# Redesigning a nanobody against a Klebsiella minor capsid protein

The starting design is a 119-residue nanobody, modelled against the strands and neighboring loops of a minor capsid protein from Klebsiella.

Target sequence, possibly a single domain: MIVEQFATLLEKKGVGKVGKTIFANAMGAEVKSGVMVVTTGIEIDGDLHDFYQDNMIVVVRDASIGAAMKRADLIMAALPMWDEEEAGVRFRYVRPLNLPTLFPKNDASLFEVGISVEFAAHLL

Starting binder: QVQLVESGGGLVQAGGSLRLSCAASGSISNVYLEGWYRQAPGKQRELVATIIIGGKIIYADSVKGRFTISRDNAKNTVYLQMNSLKPEDTAVYYCRHVGLDDGDLEPYWGQGTQVTVSS

A model of the two together, with the target as the first chain:
């Protein structure tokens, strides 16, 4: 929920393709070029609510710094989002908390770039 | 494969303090999120405190000013200092980690450590 709708909005904004280069909640080692989105997991306790405020982590992976930063720039260009709807979720806002942050390449010689975002969303 | 080992839970009187530790072992390279979550009986698991990209720290409103999260990079260990404990803090506390493990990027959870605050 919510993370999947955000992934679809990123696809619509030209960041990639859900299920091929955009993944919700996990991204396996076989993915050499892609983006993962996951929540930090701040949940409102109690009954299911129709409004949530939380953070998400966006991680871009690629074989070159240039390709990783290019996709990160596409993500930044798609932000902030204001009053965007997708499949029963209305994002009041999604906005970045940091500029794209490059991490050292992993054991498979891939580069990763991280972006944290904050959001508020209504479940419709 | 990353393993998360939690310690430091126990029984404490209201107003007391505890320090939880979460030691991560295995092959860890990029760390995107580390933190503490808790689950009380009959409730959903909730965030307590996390360190996210850029070193930004997020606390639940219910623990701000009382709990402090910190990291010892040399020991690859994350701590939760819990002060001024209340009975409402009684829960199983779970460590969470999102980072690289041999090319897989996914969330990991610890086994949990019980914290019980008596009145």
């Amino acid at each position: 929920m919510i993370v999947e709708q955000f992934a679809t909005l990123l696809e619509k904004k030209g960041v990639g393709k859900v299920g091929k280069t955009i993944f919700a909640n996990a991204m396996g080692a076989e993915v050499k070029s892609g983006v993962m989105v996951v929540t930090t997991g701040i949940e409102i306790d109690g009954d299911l609510h129709d409004f949530y405020q939380d953070n998400m982590i966006v991680v871009v992976r690629d074989a070159s710094i240039g390709a990783a930063m290019k996709r990160a720039d596409l993500i930044m260009a798609a932000l902030p989002m204001w009053d965007e709807e997708e499949a029963g979720v209305r994002f009041r806002y999604v906005r970045p908390l940091n500029l794209p942050t490059l991490f050292p390449k992993n054991d498979a010689s891939l580069f990763e770039v991280g972006i944290s975002v904050e959001f508020a969303a209504h479940l419709l | 494969q990353v393993q998360l080992v939690e310690s430091g839970g126990g029984l404490v009187q209201a107003g007391g303090s505890l320090r939880l530790s979460c030691a991560a072992s295995g092959s860890i390279s990029n760390v995107y999120l580390e933190g503490w979550y808790r689950q009380a009986p009959g409730k959903q698991r909730e965030l307590v405190a996390t360190i996210i990209i850029g070193g930004k720290i997020i606390y639940a409103d219910s623990v701000k000013g009382r709990f402090t999260i910190s990291r010892d990079n040399a020991k690859n260990t994350v701590y939760l200092q819990m002060n001024s404990l209340k009975p409402e803090d009684t829960a199983v506390y779970y460590c969470r980690h999102v980072g690289l493990d041999d090319g897989d990027l996914e969330p990991y959870w610890g086994q949990g450590t019980q914290v019980t605050v008596s009145s």

The binder's CDR1 and CDR2 loops rest on the target's Ile57, Val59 and Phe103, while CDR3 runs along the target loop from Ala26 to Glu30. Numbering is sequential along each chain, with no antibody scheme.

All structures and effects here come from comparing computed models, not from measurement. Each variant is judged against the parent, the best design up to that point.

## Gly103Thr

The binder's Gly103, in CDR3, hydrogen-bonds through its backbone to the target's Ala29 and Arg61. What happens when it gains a branched side chain?

Prediction: The replacement is very harmful, and the model finds no reliable binding position. The loop may need glycine's small size or its unusual backbone freedom.

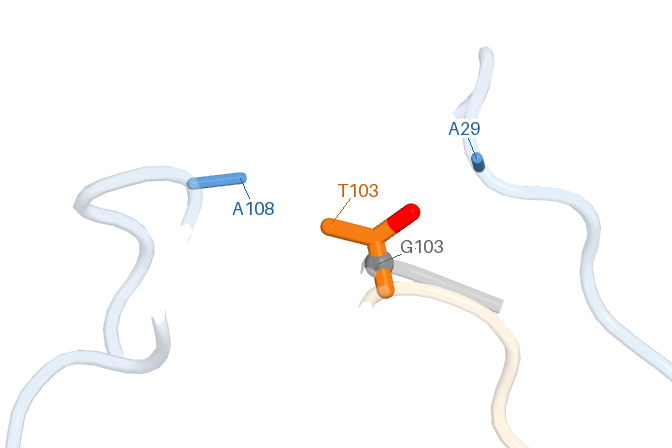
Gly103Thr with the target's Ala29 and Ala108; close-ups show the old side chain in gray, the new in orange and target residues in blue. Each close-up shows one of several predicted models, with close polar atoms joined by dashes; the discussion ignores those that don't recur across predictions.

## Asp104Asn + Leu105Tyr

In CDR3, Asp104 hydrogen-bonds to the backbone of the target's Ala29, near the like-charged Glu30. The binder's Leu105 lies against the target's Met27, Met36 and Val59, and pairs backbones with Met27. How do an amide and an aromatic ring fare?

Prediction: The modelled interaction gets weaker. Both backbone-directed bonds survive, but Tyr105 leaves the target's Val59 and touches Asn25, Ala26, Met36 and Val38. The ring may fit poorly, though this pair cannot separate the two replacements.

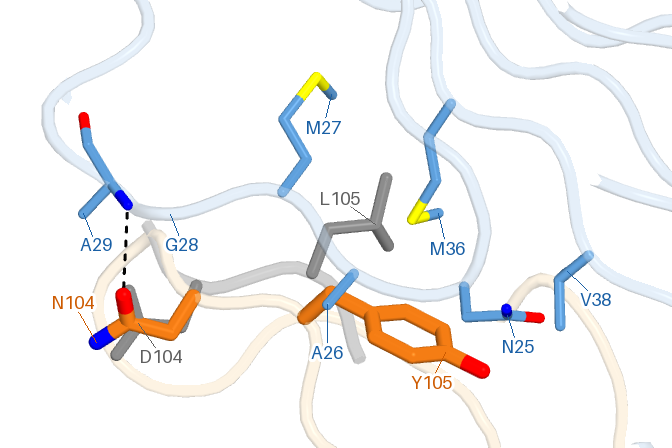
Asp104Asn + Leu105Tyr with the target's Asn25 to Ala29, Met36 and Val38.

## Asn30Ile

Asn30, in CDR1, touches the target's Phe103 and hydrogen-bonds to Glu112 and the Pro104 backbone. Can a hydrophobic residue stand in?

Prediction: The replacement is harmless but brings no gain, so the parent stays. Ile30 keeps only the contact with the target's Phe103, suggesting that nonpolar packing can offset the lost hydrogen bonds.

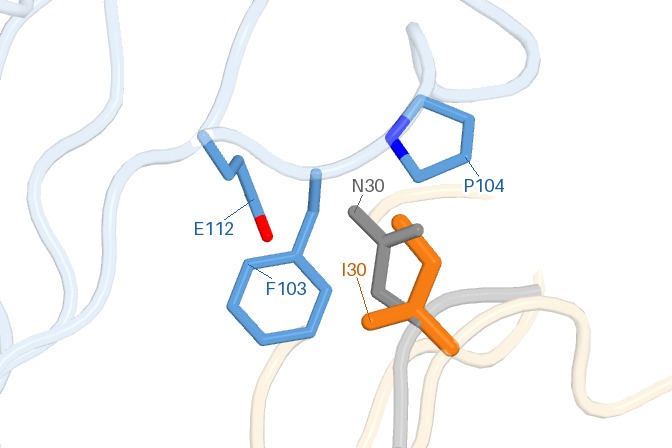
Asn30Ile with the target's Phe103, Pro104 and Glu112.

## Leu105Pro

The binder's Leu105 combines hydrophobic packing with a backbone bond to the target's Met27. What does proline do here?

Prediction: The variant is predicted to bind far more weakly, with no trustworthy placement. Proline lacks a backbone NH and has little reach, so it could disturb both roles.

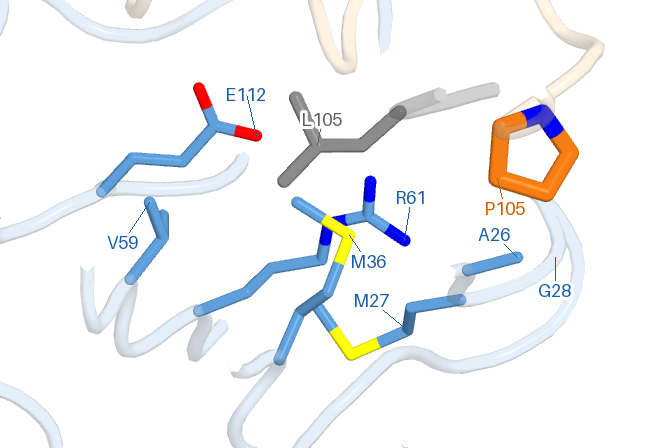
Leu105Pro with the target's Ala26 to Gly28, Met36, Val59, Arg61 and Glu112.

## Ile58Phe + Leu105Gly

Ile58, in CDR2, rests against the target's Asn55, while the binder's Leu105 covers the target's Met27, Met36 and Val59. What follows from enlarging one side chain and removing the other?

Prediction: The pair is very harmful, leaving the binder's position uncertain. Uncovering the hydrophobic patch is a plausible cause, but Phe58 may contribute.

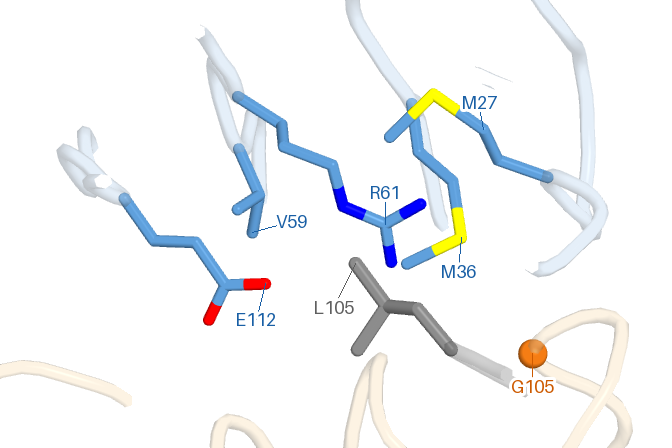
Leu105Gly with the target's Met27, Met36, Val59, Arg61 and Glu112.

## Leu105Tyr

Here tyrosine alone replaces the binder's leucine on the target's Met27, Met36 and Val59. How does it fare with Asp104 in place?

Prediction: The modelled interaction weakens. Tyr105 touches the target's Asn25, Met36 and Val38, but loses Val59 and the backbone bond to Met27. Tyrosine is thus harmful by itself, probably because its long ring cannot settle where leucine does.

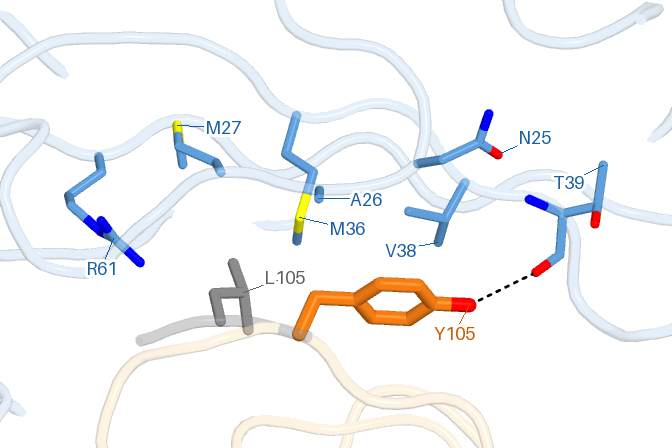
Leu105Tyr with the target's Asn25 to Met27, Met36, Val38, Thr39 and Arg61.

## Lys56Arg + Asp104Pro

Lys56, in CDR2, only grazes the target's Leu97, and the binder's Asp104 bonds to the target's Ala29 backbone. What do a larger cation and a rigid ring bring?

Prediction: This variant is predicted to bind more weakly. Arg56 settles against the target's Leu97, while Pro104 touches the target's Gly28 and loses the Ala29 bond. That loss may outweigh the added packing, although neither replacement is tested alone.

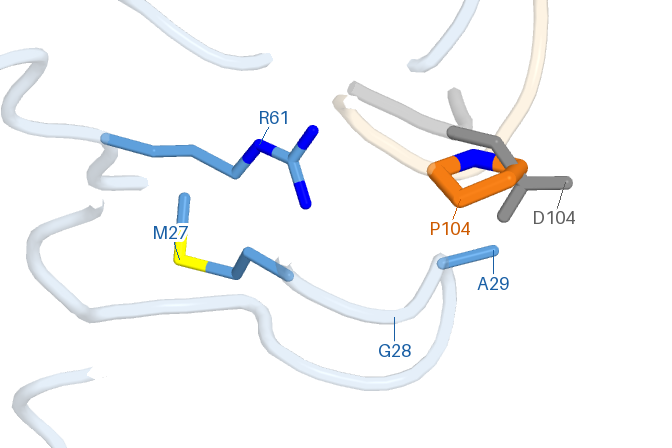
Asp104Pro with the target's Met27 to Ala29 and Arg61.

## Gly103Gln

The binder's Gly103 holds its backbone close to the target's Ala29 and Arg61. Does a flexible, polar side chain suit the position?

Prediction: Glutamine is very harmful, and no dependable complex emerges. Flexibility in the side chain apparently cannot substitute for glycine.

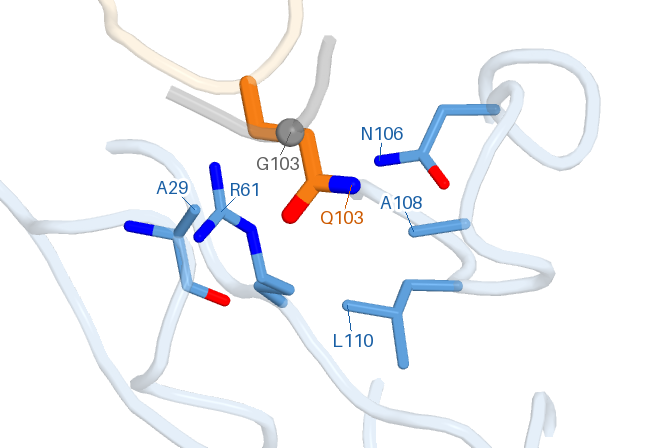
Gly103Gln with the target's Ala29, Arg61, Asn106, Ala108 and Leu110.

## Gly103Ala

Alanine adds just a methyl group where the binder's Gly103 meets the target's Ala29 and Arg61. How much does that matter?

Prediction: The modelled interaction gets much weaker, again without a reliable placement. Even a methyl seems to crowd the site or disfavor the loop's shape.

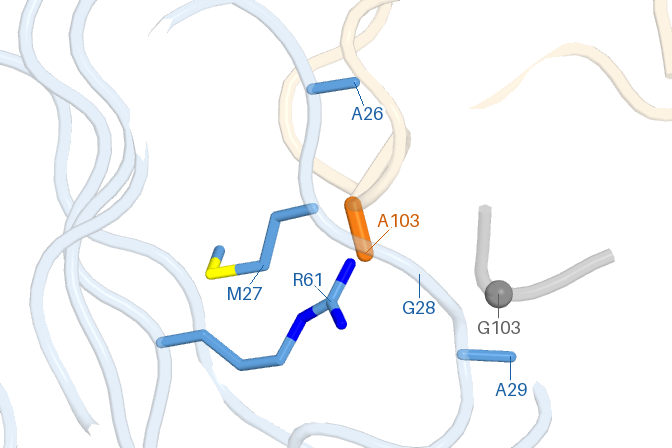
Gly103Ala, laid onto the parent's pose, with the target's Ala26 to Ala29 and Arg61.

## Lys56Ile

The binder's Lys56 makes little contact with the target's Leu97. What if it becomes branched and nonpolar?

Prediction: The replacement is helpful, and this variant becomes the parent. Ile56 packs against the target's Leu97, and the binder's Ile52 gains contact with the target's Asn55. An exposed leucine likely prefers a hydrocarbon neighbor to a charged one.

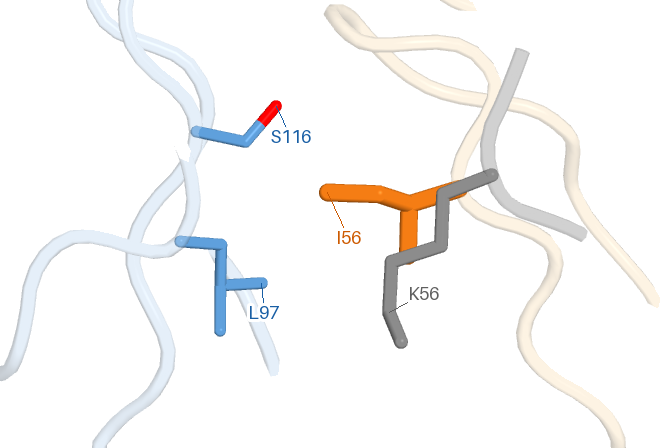
Lys56Ile with the target's Leu97 and Ser116.

## Leu100Tyr + Leu105Tyr

In CDR3, Leu100 touches the target's Asn106 and Glu112, and Leu105 sits on the target's Met27, Met36 and Val59. How does the loop respond to two aromatic rings?

Prediction: The pair is very harmful, and the model cannot place the binder with confidence. Tyr105 alone cost less in the earlier parent, so bulk at position 100 may add to the damage.

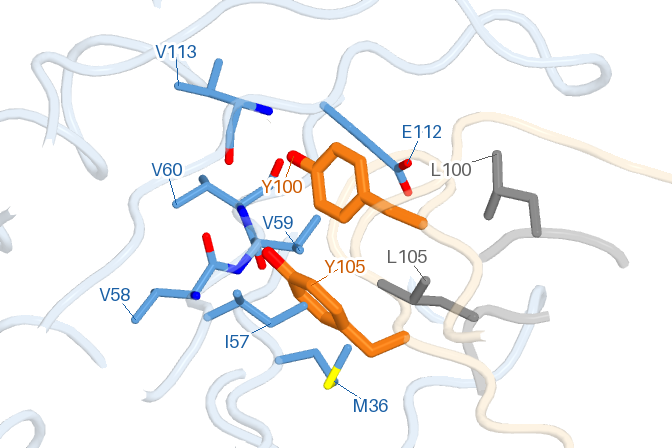
Leu100Tyr + Leu105Tyr, laid onto the parent's pose, with the target's Met36, Ile57 to Val60, Glu112 and Val113.

## Leu105Ile

Isoleucine matches leucine in size but branches nearer the backbone. Does that matter where the binder's Leu105 meets the target's Met27, Met36 and Val59?

Prediction: The variant is predicted to bind more tightly and takes over as the parent. Ile105 keeps the backbone bond to the target's Met27 and the packing on Met36 and Val59. The contacts do not clearly explain the gain; earlier branching may steady the loop.

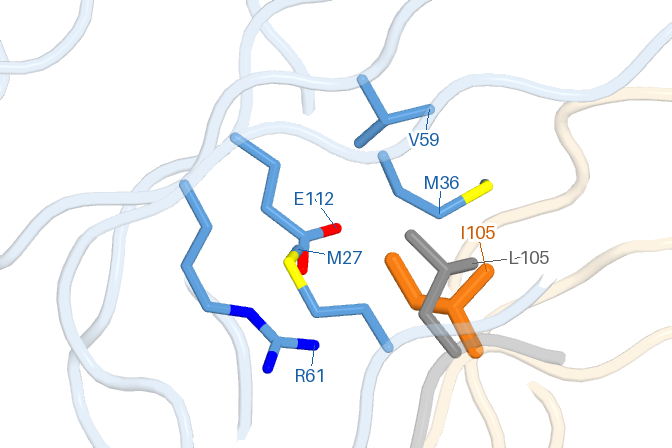
Leu105Ile with the target's Met27, Met36, Val59, Arg61 and Glu112.

## Ile53Val

Ile53, in CDR2, lies on the target's Ile57, Phe103 and Gly114, and its backbone bonds to Ser116. What is the effect of trimming one carbon?

Prediction: The replacement is harmless, with essentially no change, and is not adopted. Val53 keeps all those contacts, so the extra carbon appears dispensable.

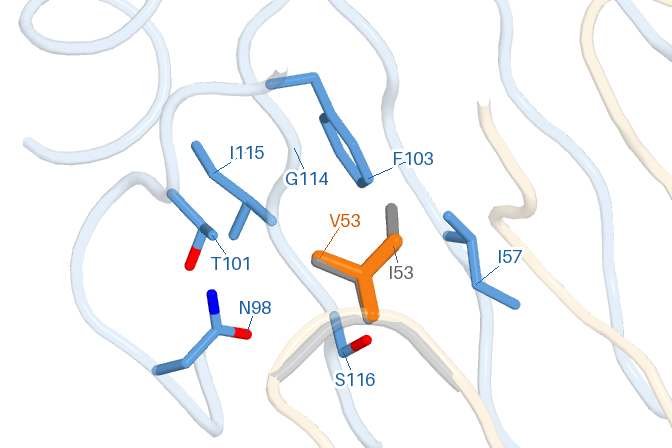
Ile53Val with the target's Ile57, Asn98, Thr101, Phe103 and Gly114 to Ser116.

## Ile53Val + Leu100Thr

The same trim over the target's Ile57 and Phe103 now accompanies a change to the binder's Leu100, which touches the target's Asn106. What does a small polar residue do there?

Prediction: The modelled interaction gets stronger, and both replacements enter the parent. Thr100 still touches the target's Asn106 and adds a hydrogen bond to Glu112, while the binder's Ser29 engages the target's Asp107. Since Val53 alone was neutral, threonine probably supplies the gain, its hydroxyl suiting the nearby carboxylate.

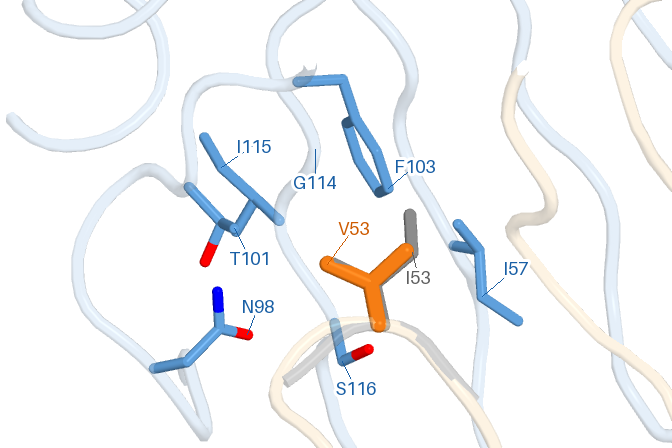
Ile53Val with the target's Ile57, Asn98, Thr101, Phe103 and Gly114 to Ser116.

## Asn30Leu + Asp104Tyr

The binder's Asn30 bonds to the target's Pro104 and Glu112, and its Asp104 to the target's Ala29. How do more hydrophobic side chains fare at both?

Prediction: Together they are harmful. Leu30 touches the target's Phe103, Asn106 and Glu112, and Tyr104 lies on the target's Gly28 and Ala29, but neither keeps its hydrogen bonding. The earlier tolerance of Ile30 points tentatively to position 104.

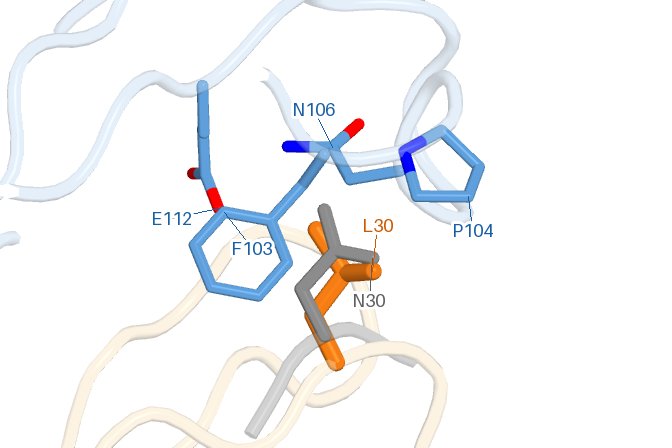
Asn30Leu with the target's Phe103, Pro104, Asn106 and Glu112.

## Gly103Glu + Ile105Leu

In this parent, Gly103 bonds through its backbone to the target's Arg61 and Asp107, and Ile105 lies on the target's Met27, Met36, Val59 and Arg61. What comes of adding an acid and restoring leucine?

Prediction: The variant is predicted to bind far more weakly, and neither new residue holds a consistent contact with the target. Leucine was workable earlier, so losing glycine is the likelier cause.

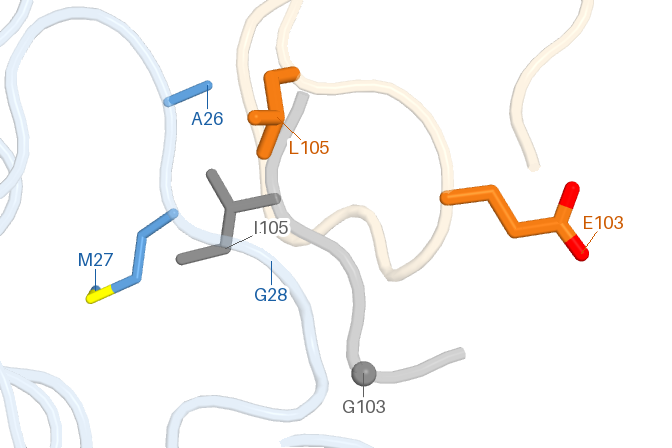
Gly103Glu + Ile105Leu, with the old binder laid onto the new pose, beside the target's Ala26 to Gly28.

## Arg96Ala

Arg96, at the base of CDR3, hydrogen-bonds to the backbone of the target's Thr39 and Thr40. What happens when it is shortened to alanine?

Prediction: The replacement is very harmful. Ala96 merely touches the target's Thr40, and the binder's Ser29 loses the target's Asp107. Arginine's reach to the backbone carbonyls probably helps position the whole binder.

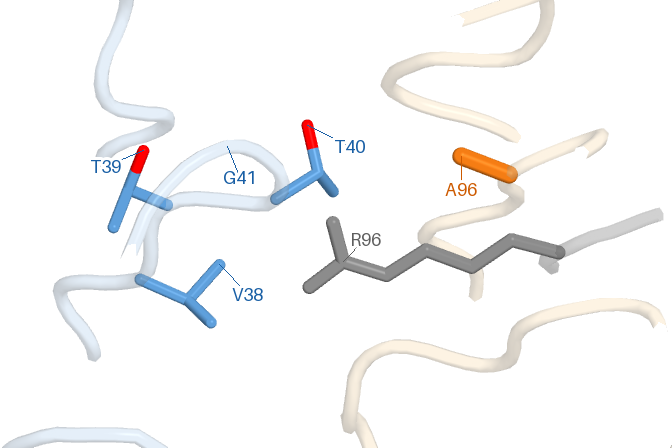
Arg96Ala with the target's Val38 to Gly41.

## The final design

The best design carries Ile53Val + Lys56Ile + Leu100Thr + Leu105Ile. It has a confidently modelled interface and is predicted to bind much more tightly than the start.

Final binder: QVQLVESGGGLVQAGGSLRLSCAASGSISNVYLEGWYRQAPGKQRELVATIIVGGIIIYADSVKGRFTISRDNAKNTVYLQMNSLKPEDTAVYYCRHVGTDDGDIEPYWGQGTQVTVSS

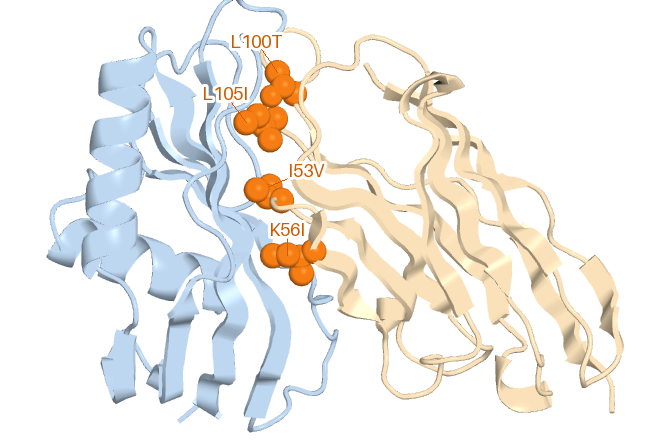
The final complex, with the target pale blue, the binder pale orange and the side chains that differ from the start as orange spheres.

## What this target wants

The predictions favor an interface built around CDR3: arginine at binder position 96 for the target's Thr39 and Thr40 backbone, glycine at 103 beside the target's Arg61, and a medium aliphatic residue at 105, preferably isoleucine, on the target's Met27, Met36 and Val59.

Around that core, they favor isoleucine at binder position 56 against the target's Leu97, and probably threonine at 100 for the target's Glu112. Position 53 accepts isoleucine or valine, and position 30 tolerates isoleucine in place of asparagine.

They argue against adding a side chain at 103, placing tyrosine, proline or probably glycine at 105, and shortening Arg96 to alanine. Aspartate is the cautious choice at 104: every variant replacing it is predicted to bind more weakly, though each carries a second replacement.